Client: What surface does this nanobody cover on its target, a protein-tyrosine-phosphatase from Asticcacaulis?

Consultant: It covers a helix near the N-terminus, the following loop and parts of neighboring helices. All structures and binding effects here are computed estimates, untested by experiment.

Client: I number both chains sequentially, without an antibody scheme.

The target is: MSPRNILFLCSYNAGRAMVAKGILNAFASPDYRAFAAGDEPEPTPCPEALSVLARHLETVQGVRVKHWSVFTRLGAPKIDVVISLCNNAMGEICPVTLPGRPLTAHWNITDPSMATDAAARRAAFEQVYQELYARITDLIEIPLTKQGKKLEKTINAIGWLNARAA

The starting nanobody, our first parent sequence, is: QVQLQESGGGLVQPGGSLRLSCAASGSISRAVYVGWYRQAPGKQREQVATILPRGRLRYADSVKGRFTISRDNAKNTVYLQMNSLKPEDTAVYYCNARFLTGGLGAVDSWGQGTQVTVSS

The predicted pose of the binder on its target:
């Protein structure tokens, strides 16, 4: 009866990870629970990530973004799957090692906070929401009986199949 | 926290019908989703039917066309209509509601379960 614990991770600004956490926790079954972390999270939550979530989920309040190392400490939730949102093709790297040998997947998502204009940032966060929504919808449809390398491969394939969501 | 209580389980012959009810002690309209799960002896708990955000419905393949989930927000109640029951549907059925916390975390409320037994 323990949920599958999924950590969404991105470097520097954890805005993408916050959006993914909000989507999974709002749409998945109780068999899933999402967490979010960053490499150097800001002291306050990313306001554009909160805004896009509020537009879609209606009841979203401010959150803290945690550094990924909190999940290595005694008493932390055991992470079963790490999904990196870092865009390796754009040179963004998420070099994280957690105890317990979680499965790992990469869902390359362009950092929406790189847009400097407010309207462009809002549009970029909306696009990130739509990309993550599609991938997370596919993720939660994977049979819970799928495990190990087959599960890891399937989760990675979701990132490939949904990279061009309109 | 919102407390959930199932009712309507029992013994039924194959092909029969049951309607499960899940009464909530507080407002269930703030739940991001509500659903029914089941667990047969020696098996993992499985999703049966869920009402997701924006009213989207999700059913397990094994129950599609036979089971219908619905909710009545005025009565704070979630229902599972189960038709054409099979022995394979024998399980303890649990009601669940998930709420988001202020940190985008998830808090789940579970009922105690109601037994459904399908046998001749």
């Amino acid at each position: 009866m323990s949920p599958r614990n999924i950590l969404f991770l991105c470097s520097y600004n954890a805005g993408r990870a916050m959006v993914a956490k909000g989507i999974l926790n709002a749409f998945a079954s109780p068999d899933y629970r999402a967490f979010a972390a960053g490499d150097e999270p800001e002291p306050t939550p990313c306001p554009e990530a909160l805004s896009v979530l509020a537009r879609h989920l209606e009841t979203v309040q401010g959150v803290r973004v945690k550094h990924w190392s909190v999940f290595t400490r005694l008493g932390a939730p055991k992470i079963d799957v790490v999904i990196s949102l870092c865009n390796n093709a754009m040179g963004e790297i998420c070099p994280v090692t957690l105890p317990g040998r979680p499965l790992t997947a990469h869902w390359n998502i362009t950092d929406p906070s790189m847009a400097t204009d407010a309207a462009a940032r809002r549009a970029a966060f909306e696009q990130v929401y739509q990309e993550l929504y599609a991938r997370i919808t596919d993720l939660i449809e994977i049979p819970l009986t799928k495990q190990g390398k087959k599960l890891e491969k399937t989760i990675n394939a979701i990132g490939w199949l949904n990279a061009r969501a309109a | 926290q919102v407390q959930l209580q199932e009712s309507g389980g029992g013994l039924v012959q194959p092909g029969g019908s049951l309607r499960l009810s899940c009464a909530a002690s507080g407002s269930i309209s703030r739940a991001v989703y509500v659903g029914w799960y089941r667990q047969a002896p020696g098996k993992q708990r499985e999703q049966v039917a869920t009402i997701l955000p924006r009213g989207r419905l999700r059913y397990a393949d094994s129950v599609k066309g036979r089971f219908t989930i619905s909710r009545d927000n005025a009565k704070n109640t979630v229902y599972l209509q189960m038709n054409s029951l099979k022995p394979e549907d024998t399980a303890v059925y649990y009601c669940n509601a998930r709420f988001l916390t202020g940190g985008l975390g998830a808090v789940d409320s579970w009922g105690q379960g109601t037994q459904v037994t399908v046998s001749s």

What happens with L52S and P53S in CDR2?

Consultant: Computed binding goes down sharply. In the parent, P53 rests against target A26 and F27, and L52 grazes F27. The variant has no reliable placement, possibly because two small polar serines cover that hydrophobic patch poorly.

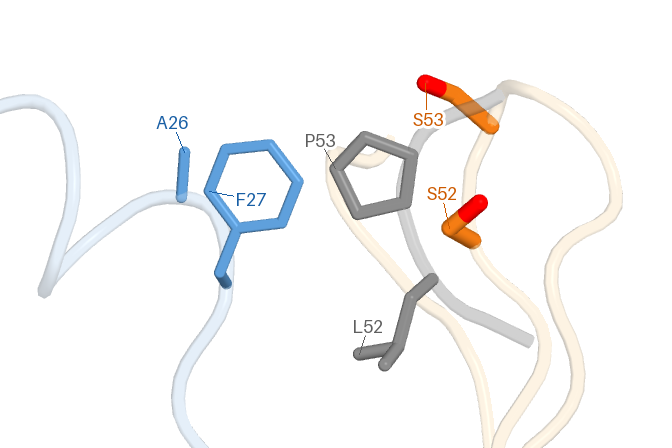
L52S and P53S overlaid on the parent pose near target A26 and F27, with old side chains gray, new ones orange and target residues blue. The close-ups each come from a single predicted structure, whose polar contacts are dashed; the text follows the consensus of the predictions, so the two can differ.

Client: And Y33E in CDR1 with R56S in CDR2?

Consultant: Computed binding drops steeply. The parent's Y33 lies along target A28, S29 and P30, while its R56 hydrogen-bonds to target Y133. The variant cannot be placed with confidence, and either loss could be responsible.

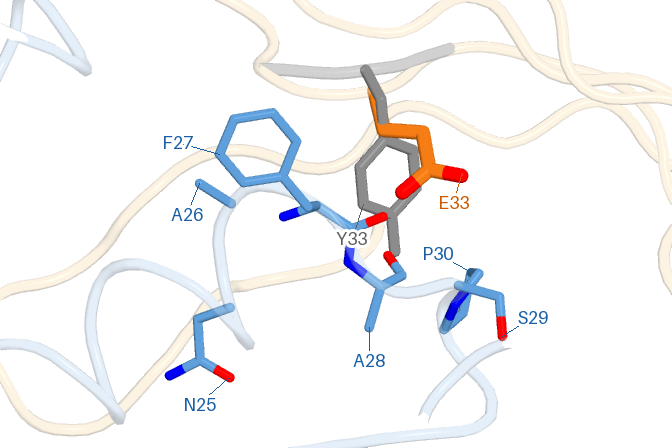
Y33E overlaid on the parent pose beside target residues N25 to P30.

Client: What about G103D alone, in CDR3?

Consultant: Computed binding goes up, making this the parent sequence. The backbone hydrogen bond to target K21 stays, and the new carboxylate adds a salt bridge to that lysine. Binder R58 also pairs with target E141, so both charge pairs may contribute.

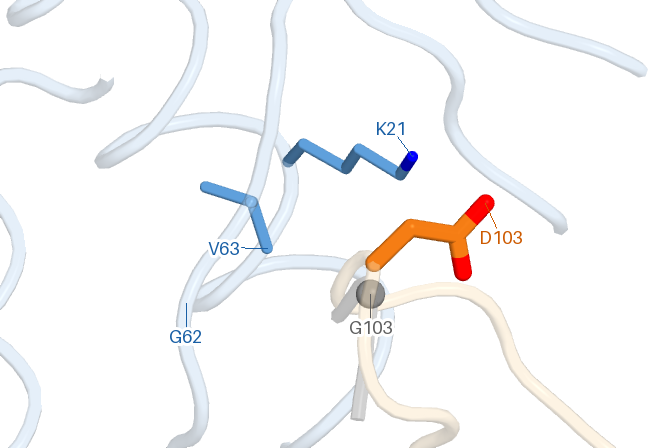
G103D with target K21, G62 and V63.

Client: Suppose CDR3 takes R98Q and D108V.

Consultant: The result is a large fall in computed binding. The parent's R98 hydrogen-bonds to the backbone of target N25, A28 and Y32, and its D108 leans on target P30. No dependable pose emerges, perhaps because glutamine lacks arginine's reach and spread of donors.

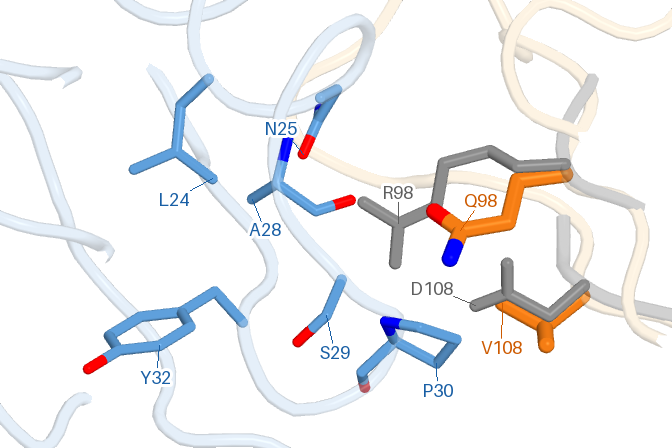
R98Q and D108V overlaid on the parent pose near target N25, A28, P30 and Y32.

Client: How do R54Q in CDR2 and G102L in CDR3 fare?

Consultant: Computed binding holds about level, so the parent stays. Like the arginine, Q54 only brushes target H56. L102 settles against target Q61, which glycine hardly reached, but binder D103 loses its salt bridge to target K21. Those effects may cancel.

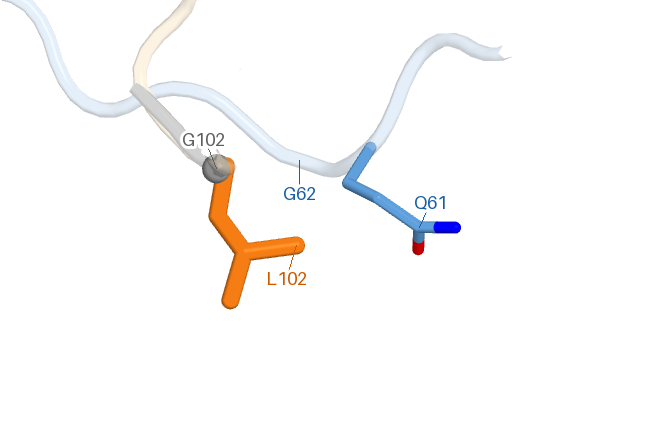
G102L beside target Q61 and G62.

Client: What about tryptophans, R54W and L104W?

Consultant: Computed binding goes far down. Binder R54 is peripheral, but L104 in CDR3 nestles among target K21, G22 and V63, its backbone hydrogen-bonded to N25. A bulky indole may not fit there, though the variant's placement is too uncertain to tell.

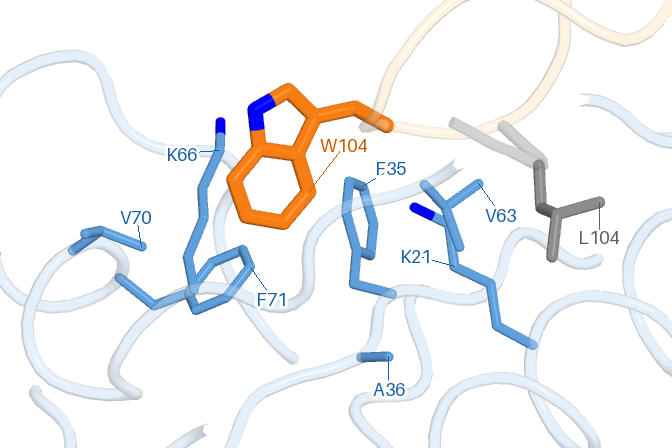
L104W overlaid on the parent pose near target K21, F35 and V63.

Client: And R56N with A106L in CDR3?

Consultant: This pair sends computed binding down heavily. The parent's R56 bonds to target Y133, and its A106 sits against target N25. Asparagine may be too short or leucine too large; without a trustworthy pose, neither can be singled out.

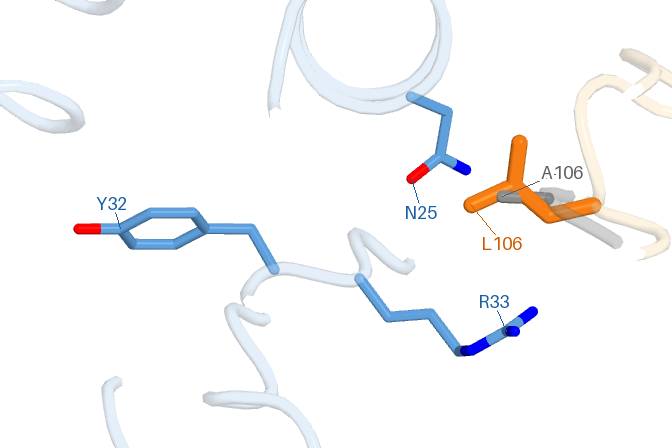
A106L near target N25, Y32 and R33.

Client: What does G105F do in CDR3?

Consultant: Computed binding goes down. The glycine only skims target K21 and N25, whereas phenylalanine presses against K21 and F35. Despite some other new contacts, binder Y33 leaves target P30, binder R58 loses target E141, and binder R98 loses its bond to target Y32. The ring seems to disturb the wider fit.

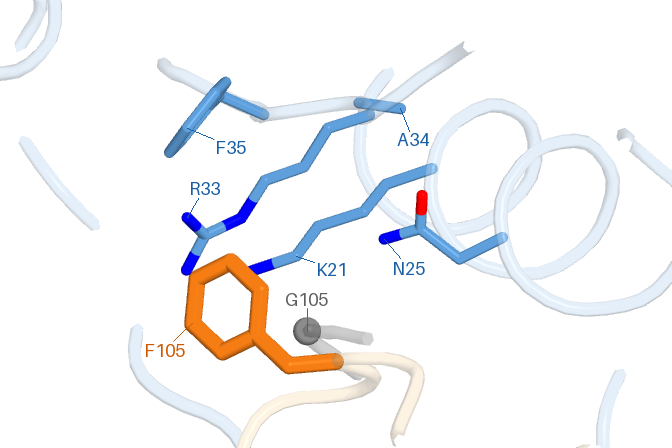
G105F with target K21, N25 and F35.

Client: How about R98K with A106N?

Consultant: Computed binding falls a long way, leaving no credible pose. Lysine keeps the charge but probably cannot reproduce R98's hydrogen bonds to the target backbone. Asparagine could also crowd target N25, where the alanine sat.

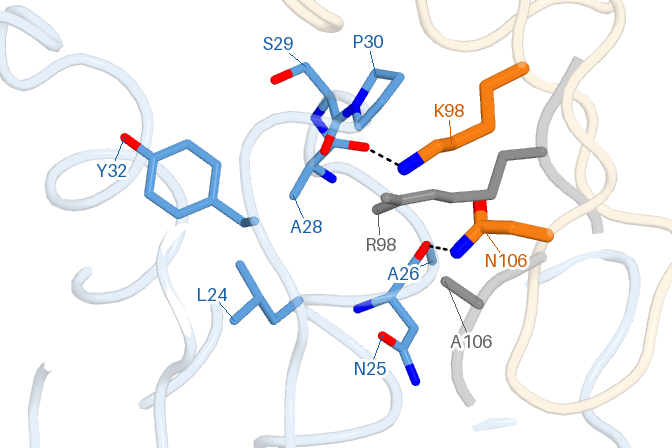
R98K and A106N near target N25, A28 and Y32.

Client: And G102S with D108I?

Consultant: Down goes computed binding, by a wide margin. The parent's G102 hovers near target Q61 to V63, and its D108 touches target P30. The variant's position is unresolved, and those modest contacts do not explain so large a drop.

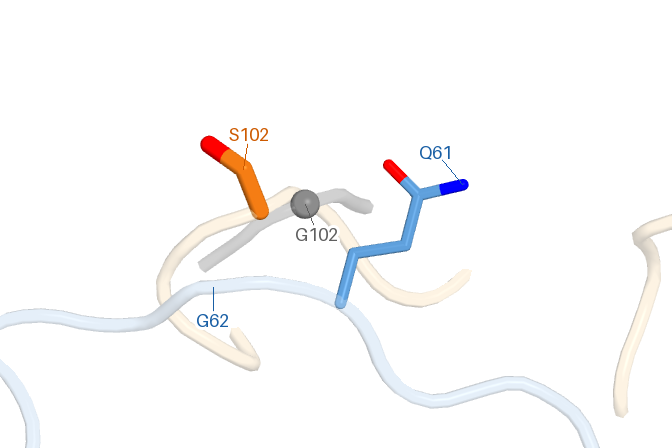
G102S beside target Q61 and G62.

Client: What follows from R54P and L104K?

Consultant: A severe drop in computed binding, with no convincing placement. Lysine would put a positive charge where binder L104 meets target K21, G22 and V63. Proline may also distort CDR2, although the R54 it replaces scarcely reaches target H56.

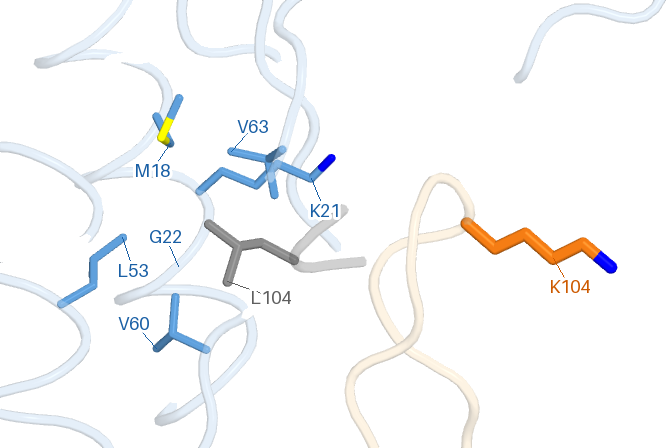
L104K overlaid on the parent pose among target K21, G22, V60 and V63.

Client: What if we pair P53M with R98L?

Consultant: Computed binding goes down drastically, and the pose becomes uncertain. The parent's P53 contacts target A26, F27 and L57, which methionine might plausibly suit. Leucine, however, has no side-chain donors to replace R98's bonds to the target backbone.

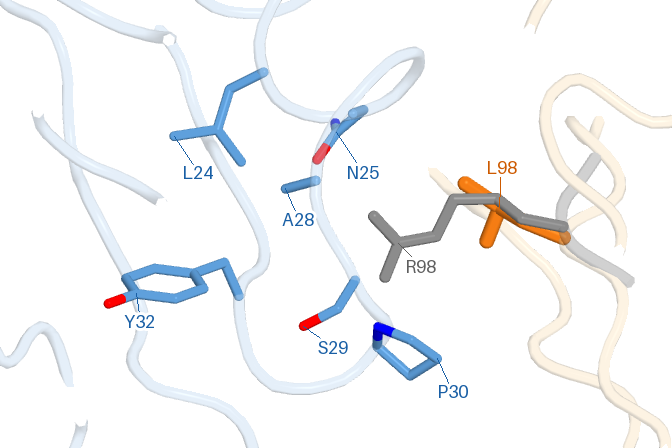
R98L overlaid on the parent pose near target N25, A28 and Y32.

Client: And S29V in CDR1 with D108N?

Consultant: Computed binding is much lower, with no reliable arrangement. Binder S29 just grazes target E58, and binder D108 lies against target P30. Losing the acid might matter, since it paired with target R33 in the starting design, but that is conjecture.

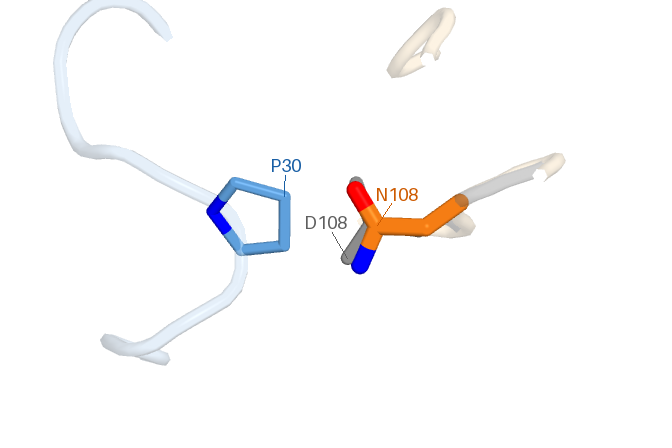
D108N beside target P30.

Client: What about tyrosines, L52Y and P53Y?

Consultant: Computed binding rises, and this variant becomes the parent. Y52 keeps leucine's contact with target F27, while Y53 trades proline's hydrophobic contacts for packing and a hydrogen bond with target E58. Binder Y33 gains a bond to the target A28 backbone, though binder R56 loses target Y133. The credit belongs to the pair.

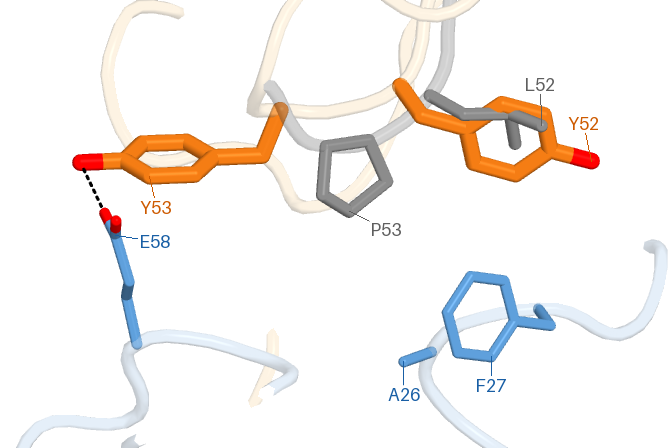
L52Y and P53Y near target A26, F27 and E58, with the old binder overlaid on the new pose.

Client: Then G102A and A106P?

Consultant: Computed binding goes up, and both changes carry forward. A102 swaps a backbone hydrogen bond with target G62 for contact with Q61. P106 stays against target N25 and packs against R33 instead of hydrogen-bonding to it. Binder R98 no longer sits near that like charge, although salt bridges from binder R54 and D108 disappear. Both changes may stiffen CDR3.

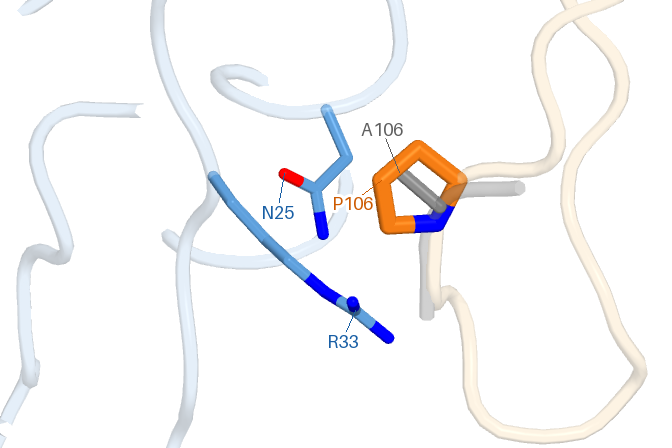
A106P against target N25 and R33.

Client: How do Y33F and D103T turn out?

Consultant: They bring computed binding down sharply, with no secure pose. The parent's Y33 touches target A26 and A28 and hydrogen-bonds to the A28 backbone, a bond that probably needs its hydroxyl. D103 bonds to target K21 through its backbone, but losing its charge could also matter.

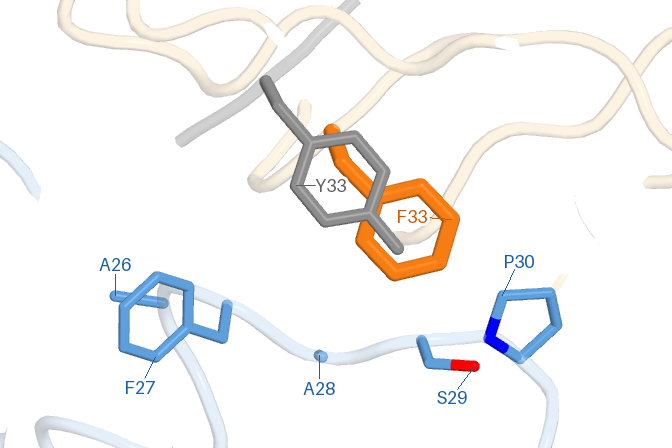
Y33F beside target residues A26 to P30.

Client: And Y53F with R54E?

Consultant: Up goes computed binding, giving a new parent. Y53 lay against target H56, L57 and E58; F53 keeps H56 and L57 and reaches F27, a more hydrophobic setting that should suit it. E54 gives up arginine's bond to the target R55 backbone and only skirts F27 and Y133. The individual contributions are unknown.

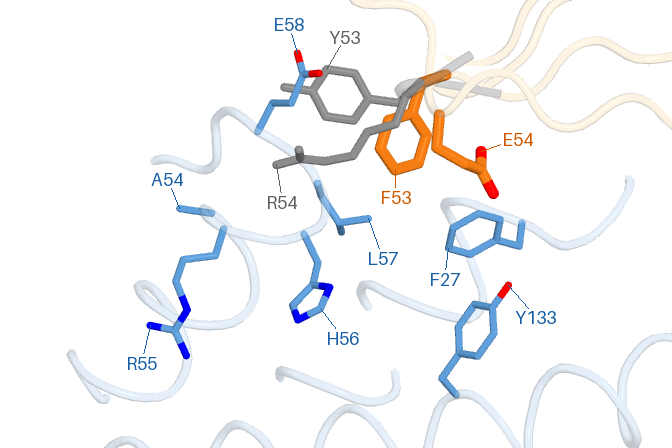
Y53F and R54E with target F27, H56, L57, E58 and Y133.

Client: Which design is best overall?

Consultant: That last variant, combining L52Y, P53F, R54E, G102A, G103D and A106P. Its computed binding is far above the start, and its interface is confidently predicted.

Its sequence is: QVQLQESGGGLVQPGGSLRLSCAASGSISRAVYVGWYRQAPGKQREQVATIYFEGRLRYADSVKGRFTISRDNAKNTVYLQMNSLKPEDTAVYYCNARFLTADLGPVDSWGQGTQVTVSS

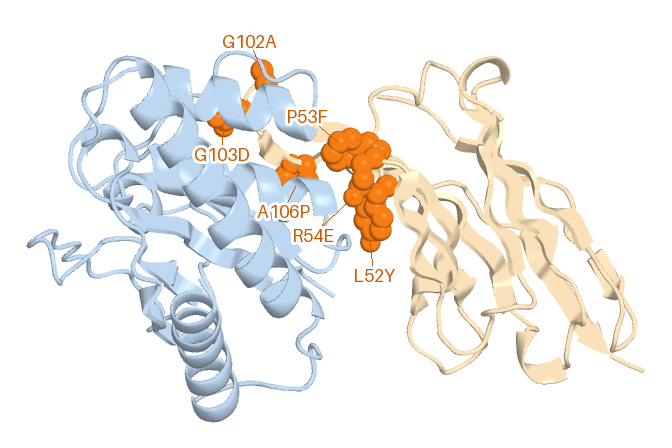
The final complex, with the target pale blue, the binder pale orange and side chains that differ from the start as orange spheres.

Client: So what does this target want from a binder?

Consultant: The predictions favor hydrogen-bond donors for the target backbone from N25 to Y32, supplied by binder R98 and Y33. They favor aromatic rings at binder 52 and 53 against target F27, with F53 also covering H56 and L57. In CDR3, they favor leucine at 104 against target K21, G22, V60 and V63, flanked by compact A102, G105 and P106. Aspartate at binder 103 helps near target K21, although its salt bridge does not persist. Binder D108 and W110 cover target P30, and binder R58 pairs with target E141.

The predictions argue against a bulky ring at binder 105. They also disfavor serines at 52 and 53, tryptophan or lysine at 104, leucine or asparagine at 106, and replacing Y33, R56, R98 or D108, though these warnings all rest on paired changes.